# Antibody mutations at the surface of a phage late-transcription coactivator

## The starting design

The starting design is an antibody Fv, a heavy and a light variable domain, modelled against a phage late-transcription coactivator, possibly just one domain of that protein.

Target: MNSKEFSLIIEDIVKRHKDMSYVDAIVKYCEENTIEVETTARLITKQLKEKIQHQSAQLNLLKGGKPGVLP

Starting design: VH: QVQLQESGAEVMKPGASVKISCKATGYTSTLEYWEWVKQRPGHGLEWIGEIYAADGSTYYNEKFKGKATFTADTSSNTAYMQLSSLTSEDSAVYYCARGLVSLAYWGQGTTLTVSS VL: DIELTQSPATLSVTPGDSVSLSCRASQSIDDRLHWYQQKSHESPRLLIKYADILESGIPSRFSGSGSGTDFTLSINSVETEDFGMYFCQQYDGGRFTFGGGTKLEIK

In silico complex, binder last:
Amino acid sequence: MNSKEFSLIIEDIVKRHKDMSYVDAIVKYCEENTIEVETTARLITKQLKEKIQHQSAQLNLLKGGKPGVLP
Amino acid sequence: QVQLQESGAEVMKPGASVKISCKATGYTSTLEYWEWVKQRPGHGLEWIGEIYAADGSTYYNEKFKGKATFTADTSSNTAYMQLSSLTSEDSAVYYCARGLVSLAYWGQGTTLTVSS
Amino acid sequence: DIELTQSPATLSVTPGDSVSLSCRASQSIDDRLHWYQQKSHESPRLLIKYADILESGIPSRFSGSGSGTDFTLSINSVETEDFGMYFCQQYDGGRFTFGGGTKLEIK
Repeated sequence: MNSKEFSLIIEDIVKRHKDMSYVDAIVKYCEENTIEVETTARLITKQLKEKIQHQSAQLNLLKGGKPGVLP
Repeated sequence: QVQLQESGAEVMKPGASVKISCKATGYTSTLEYWEWVKQRPGHGLEWIGEIYAADGSTYYNEKFKGKATFTADTSSNTAYMQLSSLTSEDSAVYYCARGLVSLAYWGQGTTLTVSS
Repeated sequence: DIELTQSPATLSVTPGDSVSLSCRASQSIDDRLHWYQQKSHESPRLLIKYADILESGIPSRFSGSGSGTDFTLSINSVETEDFGMYFCQQYDGGRFTFGGGTKLEIK
């Protein structure tokens, strides 16, 4: 599996679940496939990472916190 | 070792209603989507709809709007499909299934026979 | 709505033959095609996801290929337990769509 295929899968999961974050989608994918989340870090493209960071920043603004740490 | 166990076969009269259950056991992801699929002999597989158990959101294939109604009980990890106003066209095997975008887990199927 | 068309409807073979089953989508679905096997009196079983990713526990004689609109499931050296129905499936916009199926039967 390469990073392009991984991004496609994560985007599909997020599209299906109306309120699911990209981080949640990665976690659920790993659970479904019995994969350690840490092993997916090398599959995350710059574009996907930016989307994760954007979502984390928005969640922290709603909670009044700082941007979260990404995997 | 996720397993989906459906309720037993049903024989019903036209006009009745039936409720089919699907219970998940074993370690599963925290996925809460449940899919329902109909299979009549010679007609292949037909998606009925889904429920997202976490918030109760449902989405139905237009062909089954008014026919099927989904509910779920997260405390027992069980999903339900009720079929109303039964006709002979409702005689089929009904599957529950789960997965993120592909269906990795399937129940054993519930055979429904509608006859007078 | 996206339609999936499977061909042939029936494929008669002898164990040991290698076969290919076709699924065509009415519009491009990229790699978003999944394959299932259903043996007589059994539930469907996921074989391949995203056109070419073999599901865990599925024998390596099964493989998938294609993208866009044309997809192929291949079985290298069919075994007696492989006879049954094969379905393709896609997911878009909250809707699952199945193909009509291909029956793989003994010649």

Numbering is sequential along each chain, with no antibody numbering scheme. Binder residues are marked heavy or light, and all others belong to the target. Every structure and binding outcome here is a computational estimate, and none has been measured.

The Fv sits against a largely helical surface. Target R16 forms salt bridges with heavy E35 and heavy E50 and packs against heavy Y33, light Y91 and light F96. Heavy L100 lies against target I13, K28 and Y29, while light R32 and light Y50 both engage target D12. Each variant is compared with the reference, the best design up to that point.

## Heavy Y33V + heavy L100E

Heavy Y33V + heavy L100E ranks better than the starting design. In CDR-H1, valine gives up the tyrosine's hydrogen bond to the backbone of target R16 and only grazes R16 and H17. In CDR-H3, glutamate trades the leucine's packing for salt bridges with R16 and K28 and a hydrogen bond to H17, although it lies near the like charge of target E32.

The new polar contacts may outweigh the losses, but neither mutation can be credited separately. This variant becomes the reference.

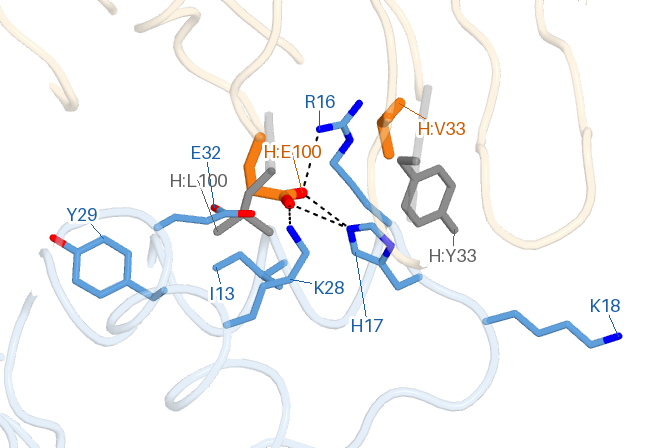
Heavy L100E + heavy Y33V near target I13, R16, H17 and K28, with old side chains in gray, new ones in orange and target residues in blue. In every panel, a dashed line is a polar contact in that particular model; only those that persist from model to model count as bonds in the text.

## Heavy Y27H + light I53D

Heavy Y27H + light I53D is far inferior by the score, and no reliable pose emerges. In the reference, heavy Y27 of CDR-H1 hydrogen-bonds to target E31 and packs against E31 and E32. Light I53, in CDR-L2, rests on M1 and E5. An aspartate there could repel E5, though the histidine may share the blame. Neither mutation is kept.

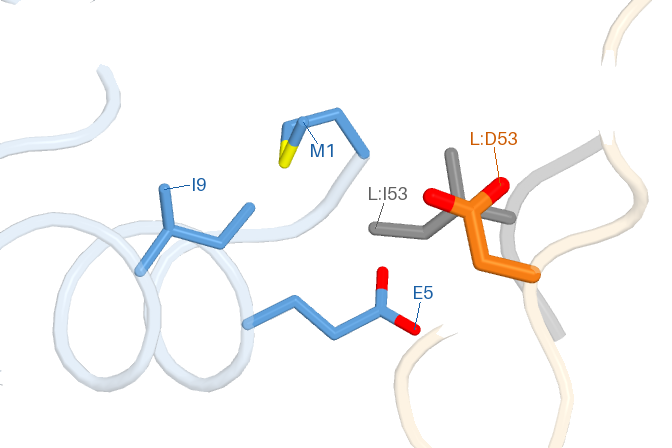
Light I53D with target M1, E5 and I9.

## Heavy Y27K + heavy V33Y

Heavy Y27K + heavy V33Y is predicted to be helpful. The restored tyrosine at heavy 33 again packs against target R16 and H17 and bonds to the R16 backbone, while heavy E100 loses its salt bridge to R16.

Lysine at heavy 27 makes only glancing contact with target E31, where tyrosine had bonded and packed. Its positive charge may nevertheless suit the acidic E31 and E32. This comparison cannot divide the credit, and both mutations enter the reference.

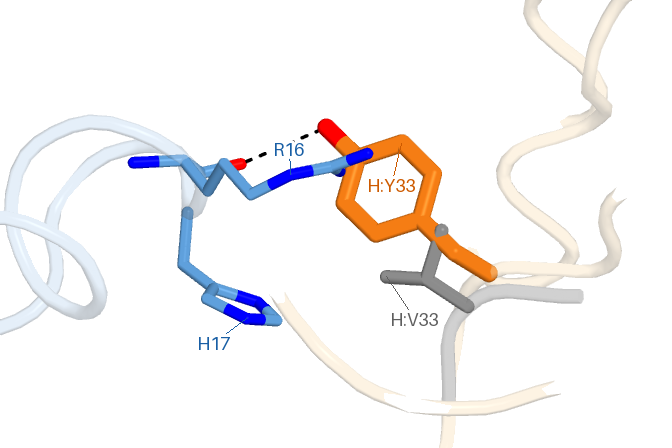
Heavy V33Y beside target R16 and H17.

## Heavy T30E

Heavy T30E ranks about level with the reference. This CDR-H1 position keeps its backbone hydrogen bond to target K28, but the threonine's hydrogen bond to target E32 gives way to an encounter between like charges. Elsewhere, heavy D55 gains a salt bridge with K18 and light D30 packs against L8, which may offset the cost. The reference keeps threonine.

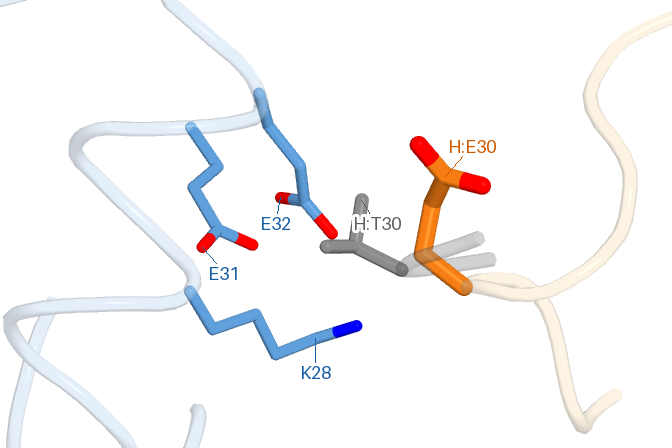
Heavy T30E with target K28, E31 and E32.

## Heavy Y33D + heavy V101K

Heavy Y33D + heavy V101K is predicted to be very harmful, leaving the binding pose uncertain. Aspartate removes the ring that covers target R16 and H17 and adds an acid near a site already served by heavy E35 and heavy E50. In CDR-H3, a long cation replaces a valine that only brushes D12 and R16. Either change could disturb the arrangement around R16, and both are dropped.

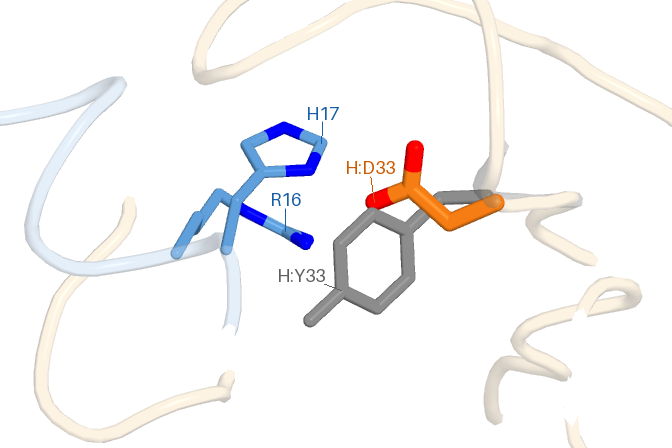
Heavy Y33D, laid onto the reference pose, beside target R16 and H17.

## Heavy Y105H + light Y50L

With heavy Y105H + light Y50L, the design ranks far worse and has no dependable pose. Heavy Y105, in CDR-H3, makes no steady contact with the target. Light Y50, in CDR-L2, packs against L8, I9 and D12 and hydrogen-bonds to D12. Leucine supplies neither a flat ring nor a hydroxyl, making it the likelier cause, though an indirect effect of the histidine remains possible. The reference stands.

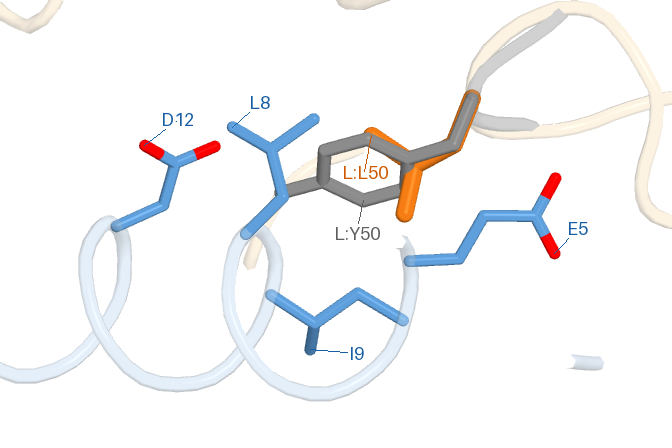
Light Y50L, laid onto the reference pose, with target E5, L8, I9 and D12.

## Heavy Y33D + light R32L

Heavy Y33D + light R32L is much inferior by the score. It removes both the tyrosine on target R16 and the CDR-L1 arginine that packs against L8 and forms a salt bridge with D12.

The modelled Fv adopts a different pose, with heavy D33 hydrogen-bonding to Q47 and light L32 just reaching K51 and H54. These contacts suggest that the original site has lost its hold. The pair is discarded.

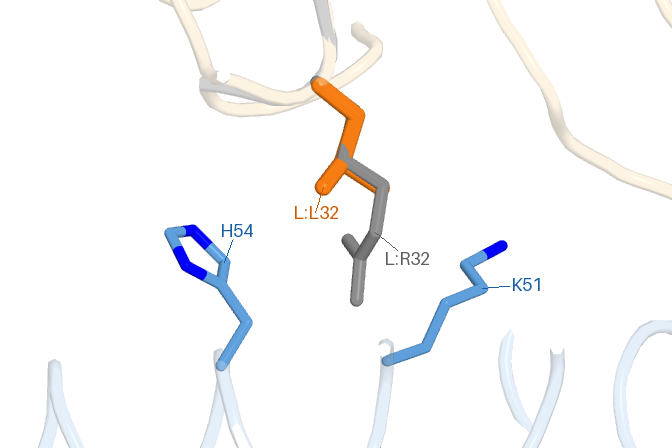
Light R32L near target K51 and H54, with the old binder laid onto the new pose.

## Light R32Q

Light R32Q ranks far worse, and the prediction settles on no trustworthy pose. Glutamine is fairly long and can donate hydrogen bonds, but it cannot reproduce the arginine's salt bridge with target D12. Since this is the only mutation, the loss belongs to this position, plausibly through the missing charge pair. Arginine stays.

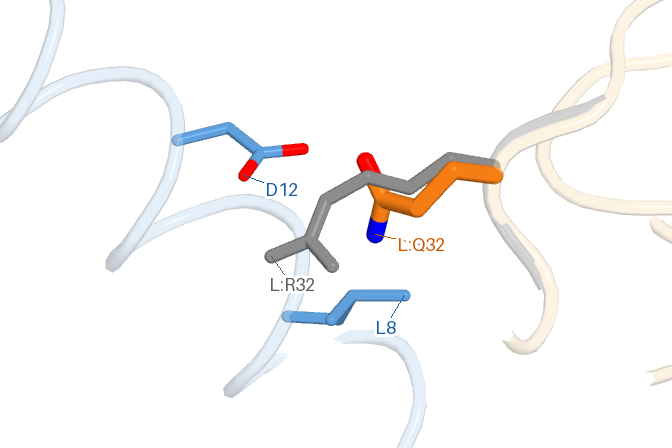
Light R32Q, laid onto the reference pose, beside target L8 and D12.

## Heavy Y33F

Heavy Y33F is predicted to be harmless, with no real gain. Phenylalanine loses the hydrogen bond to the backbone of target R16 but keeps the packing on R16 and H17. Nearby, heavy L31 and heavy E32 pick up contacts with target K28. The hydroxyl therefore appears dispensable while the ring remains. The reference retains tyrosine.

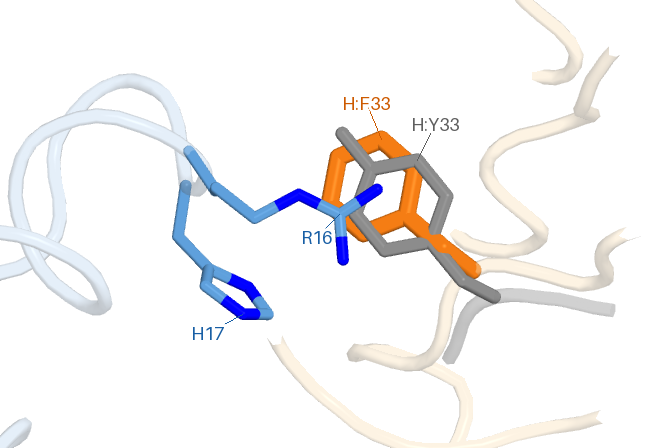
Heavy Y33F against target R16 and H17.

## Heavy E100K

Heavy E100K leaves the ranking essentially unchanged. Lysine loses the salt bridge with target K28 and the hydrogen bond to H17, but also ends the repulsion from target E32. Packing on I13 and the backbone hydrogen bond to R16 survive.

Tolerance of a full charge reversal suggests that those shared contacts matter more than the sign of the charge. Glutamate remains in the reference.

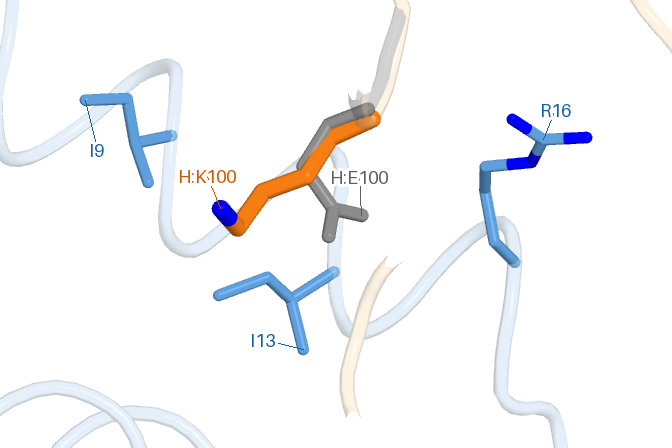
Heavy E100K with target I9, I13 and R16, the old binder laid onto the new pose.

## Heavy V101D

By prediction, heavy V101D is severely harmful, and no convincing pose is found. The valine makes little contact with target D12 and R16, so lost packing hardly explains the result. More probably, a carboxylate is costly to bury so near D12. A lightly touching residue can still occupy a demanding position, and valine is kept.

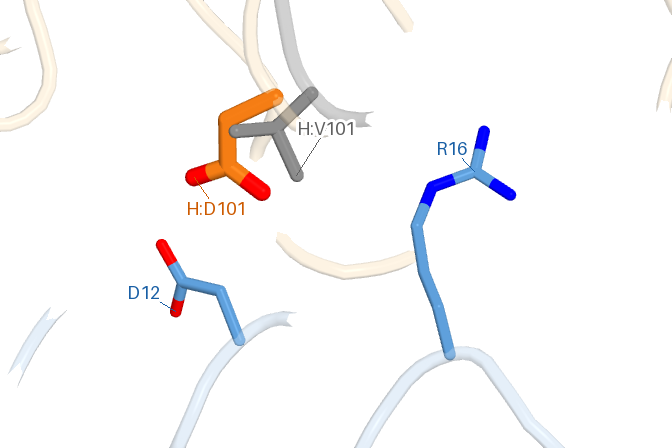
Heavy V101D, laid onto the reference pose, near target D12 and R16.

## Light Y50K

Light Y50K is far inferior by the score and yields no secure pose. Lysine could in principle pair with target D12, but its flexible chain is a poor substitute for a ring lying across L8 and I9. A complementary charge seems insufficient here, and the mutation is set aside.

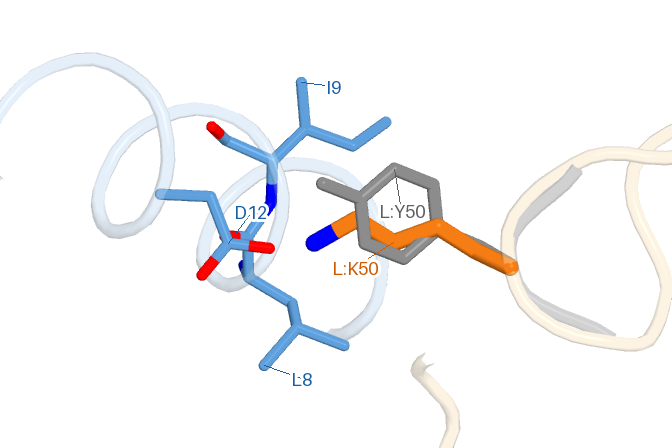
Light Y50K, laid onto the reference pose, with target L8, I9 and D12.

## Light Y50N

Light Y50N also ranks much worse, again without a reliable pose. Asparagine can form hydrogen bonds, but is probably too short to both cover target L8 and I9 and reach D12. Taken with the leucine and lysine variants, this suggests a need for tyrosine's broad surface, perhaps together with its hydroxyl. Tyrosine stays.

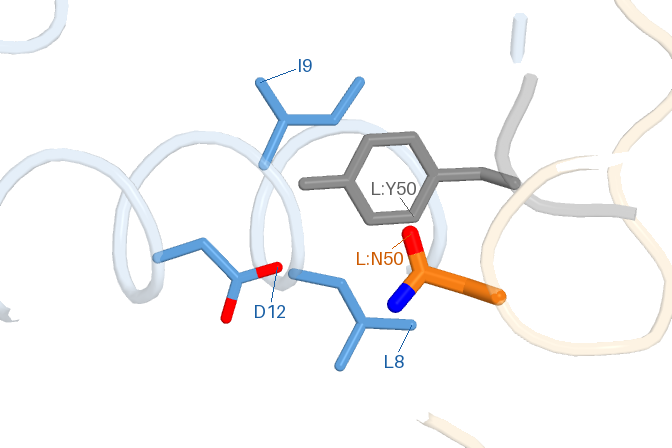
Light Y50N with target L8, I9 and D12.

## Heavy E100L

Heavy E100L is superior by the score. The original leucine returns, giving up the glutamate's bonds to target K28 and H17 and removing its repulsion from target E32. It packs against D12, I13 and R16 and keeps the backbone hydrogen bond to R16. Light D31 also gains contact with L8, while light Y50 loses contact with I9.

In this background, nonpolar packing appears to suit the position better than either charge. This variant becomes the reference.

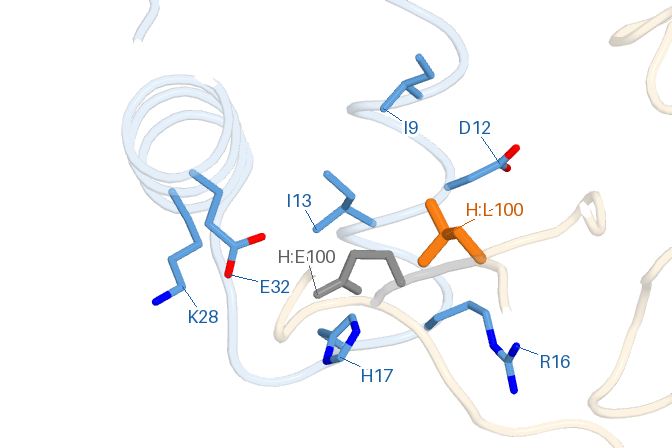
Heavy E100L among target D12, I13, R16, H17, K28 and E32.

## Heavy T30S + light R32D

Heavy T30S + light R32D ranks worse. Serine preserves both of the threonine's hydrogen bonds to target E32. In the current reference, light R32 forms salt bridges with E11 and D12 while lying near the like-charged K15. Aspartate exchanges these for a salt bridge with K15.

Light K49 takes up D12, but heavy Y33 loses its bond to the R16 backbone. The charge reversal is the more likely source of the decline, though it is not isolated. Neither mutation is carried forward.

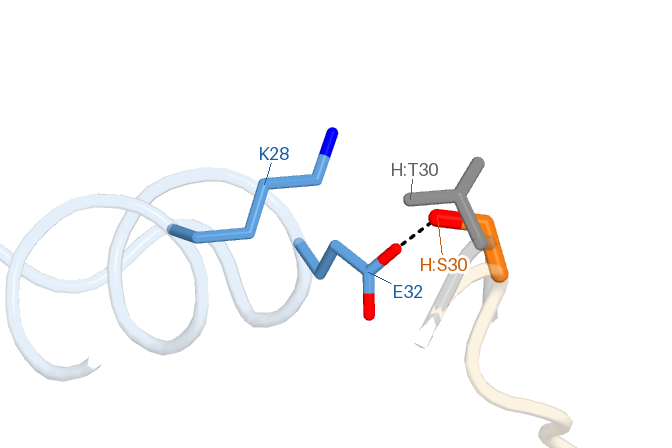
Heavy T30S near target K28 and E32.

## Light R32D + light I53T

Light R32D + light I53T is predicted to be harmful. Light D32 again pairs with target K15 in place of E11 and D12. Threonine at light 53 hydrogen-bonds to K4 and packs against K4 and L8, where isoleucine lay on K4 and E5. Light K49, a framework residue, switches its salt bridge from E5 to D12, and heavy Y33 again loses its bond to the R16 backbone.

The recurring pattern points to the shared aspartate. Pairing with K15 may explain why a pose survives here but not with glutamine. The reference is unchanged.

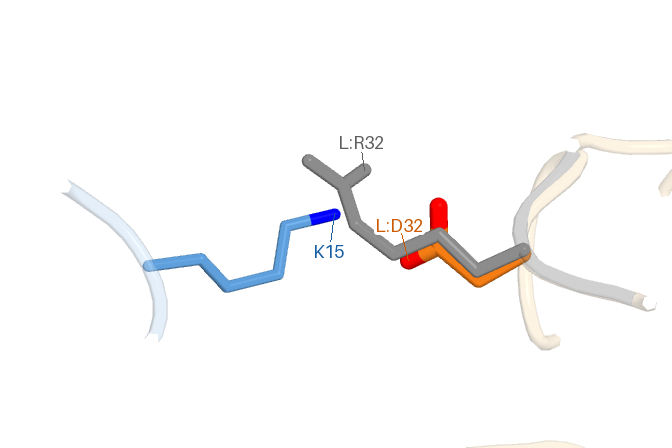
Light R32D beside target K15, with the old binder laid onto the new pose.

## The best design

The best design is the reference established by heavy E100L.

Its sequence: VH: QVQLQESGAEVMKPGASVKISCKATGKTSTLEYWEWVKQRPGHGLEWIGEIYAADGSTYYNEKFKGKATFTADTSSNTAYMQLSSLTSEDSAVYYCARGLVSLAYWGQGTTLTVSS VL: DIELTQSPATLSVTPGDSVSLSCRASQSIDDRLHWYQQKSHESPRLLIKYADILESGIPSRFSGSGSGTDFTLSINSVETEDFGMYFCQQYDGGRFTFGGGTKLEIK

It ranks far better than the start, with a moderately confident predicted interface. Because heavy positions 33 and 100 have both reverted, the only net mutation is heavy Y27K, so this overall comparison does isolate the lysine. It hydrogen-bonds to the backbone of target E32, and heavy L31 now packs against I13, H17, M20 and K28. Attraction to the acidic patch may help seat CDR-H1, though the lysine shows no salt bridge and its contacts do not fully explain so large a gain.

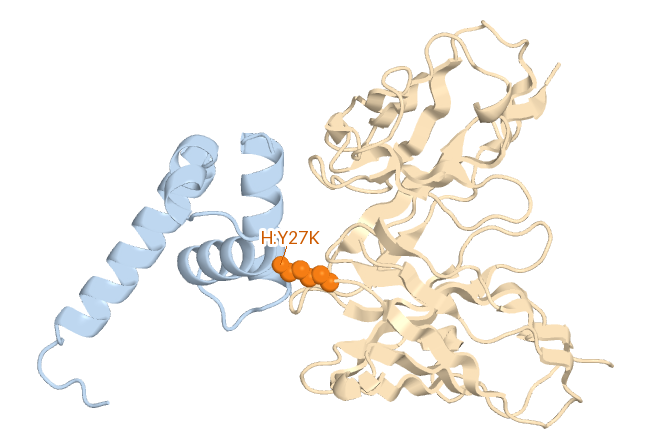
The whole final complex, with the target in pale blue, the binder in pale orange and the side chain that differs from the start as orange spheres.

## What this target wants from a binder

The predictions favor a binder built around target D12 and R16. On the D12 side, they favor arginine at light 32, pairing with E11 and D12, and tyrosine at light 50, covering L8 and bonding to D12. Every variant that replaces either ranks worse.

Around R16, the favored design keeps the untested salt bridges from heavy E35 and heavy E50, a tyrosine or phenylalanine at heavy 33, and nonpolar leucine and valine at heavy 100 and 101. Near target E31 and E32, the predictions favor lysine at heavy 27, while heavy 30 is more permissive.

They argue against aspartate at heavy 101, against losing the positive charge at light 32, and against nonaromatic residues at light 50. Aspartate at heavy 33 or light 53 and lysine at heavy 101 are also suspect, although each appears only alongside another mutation.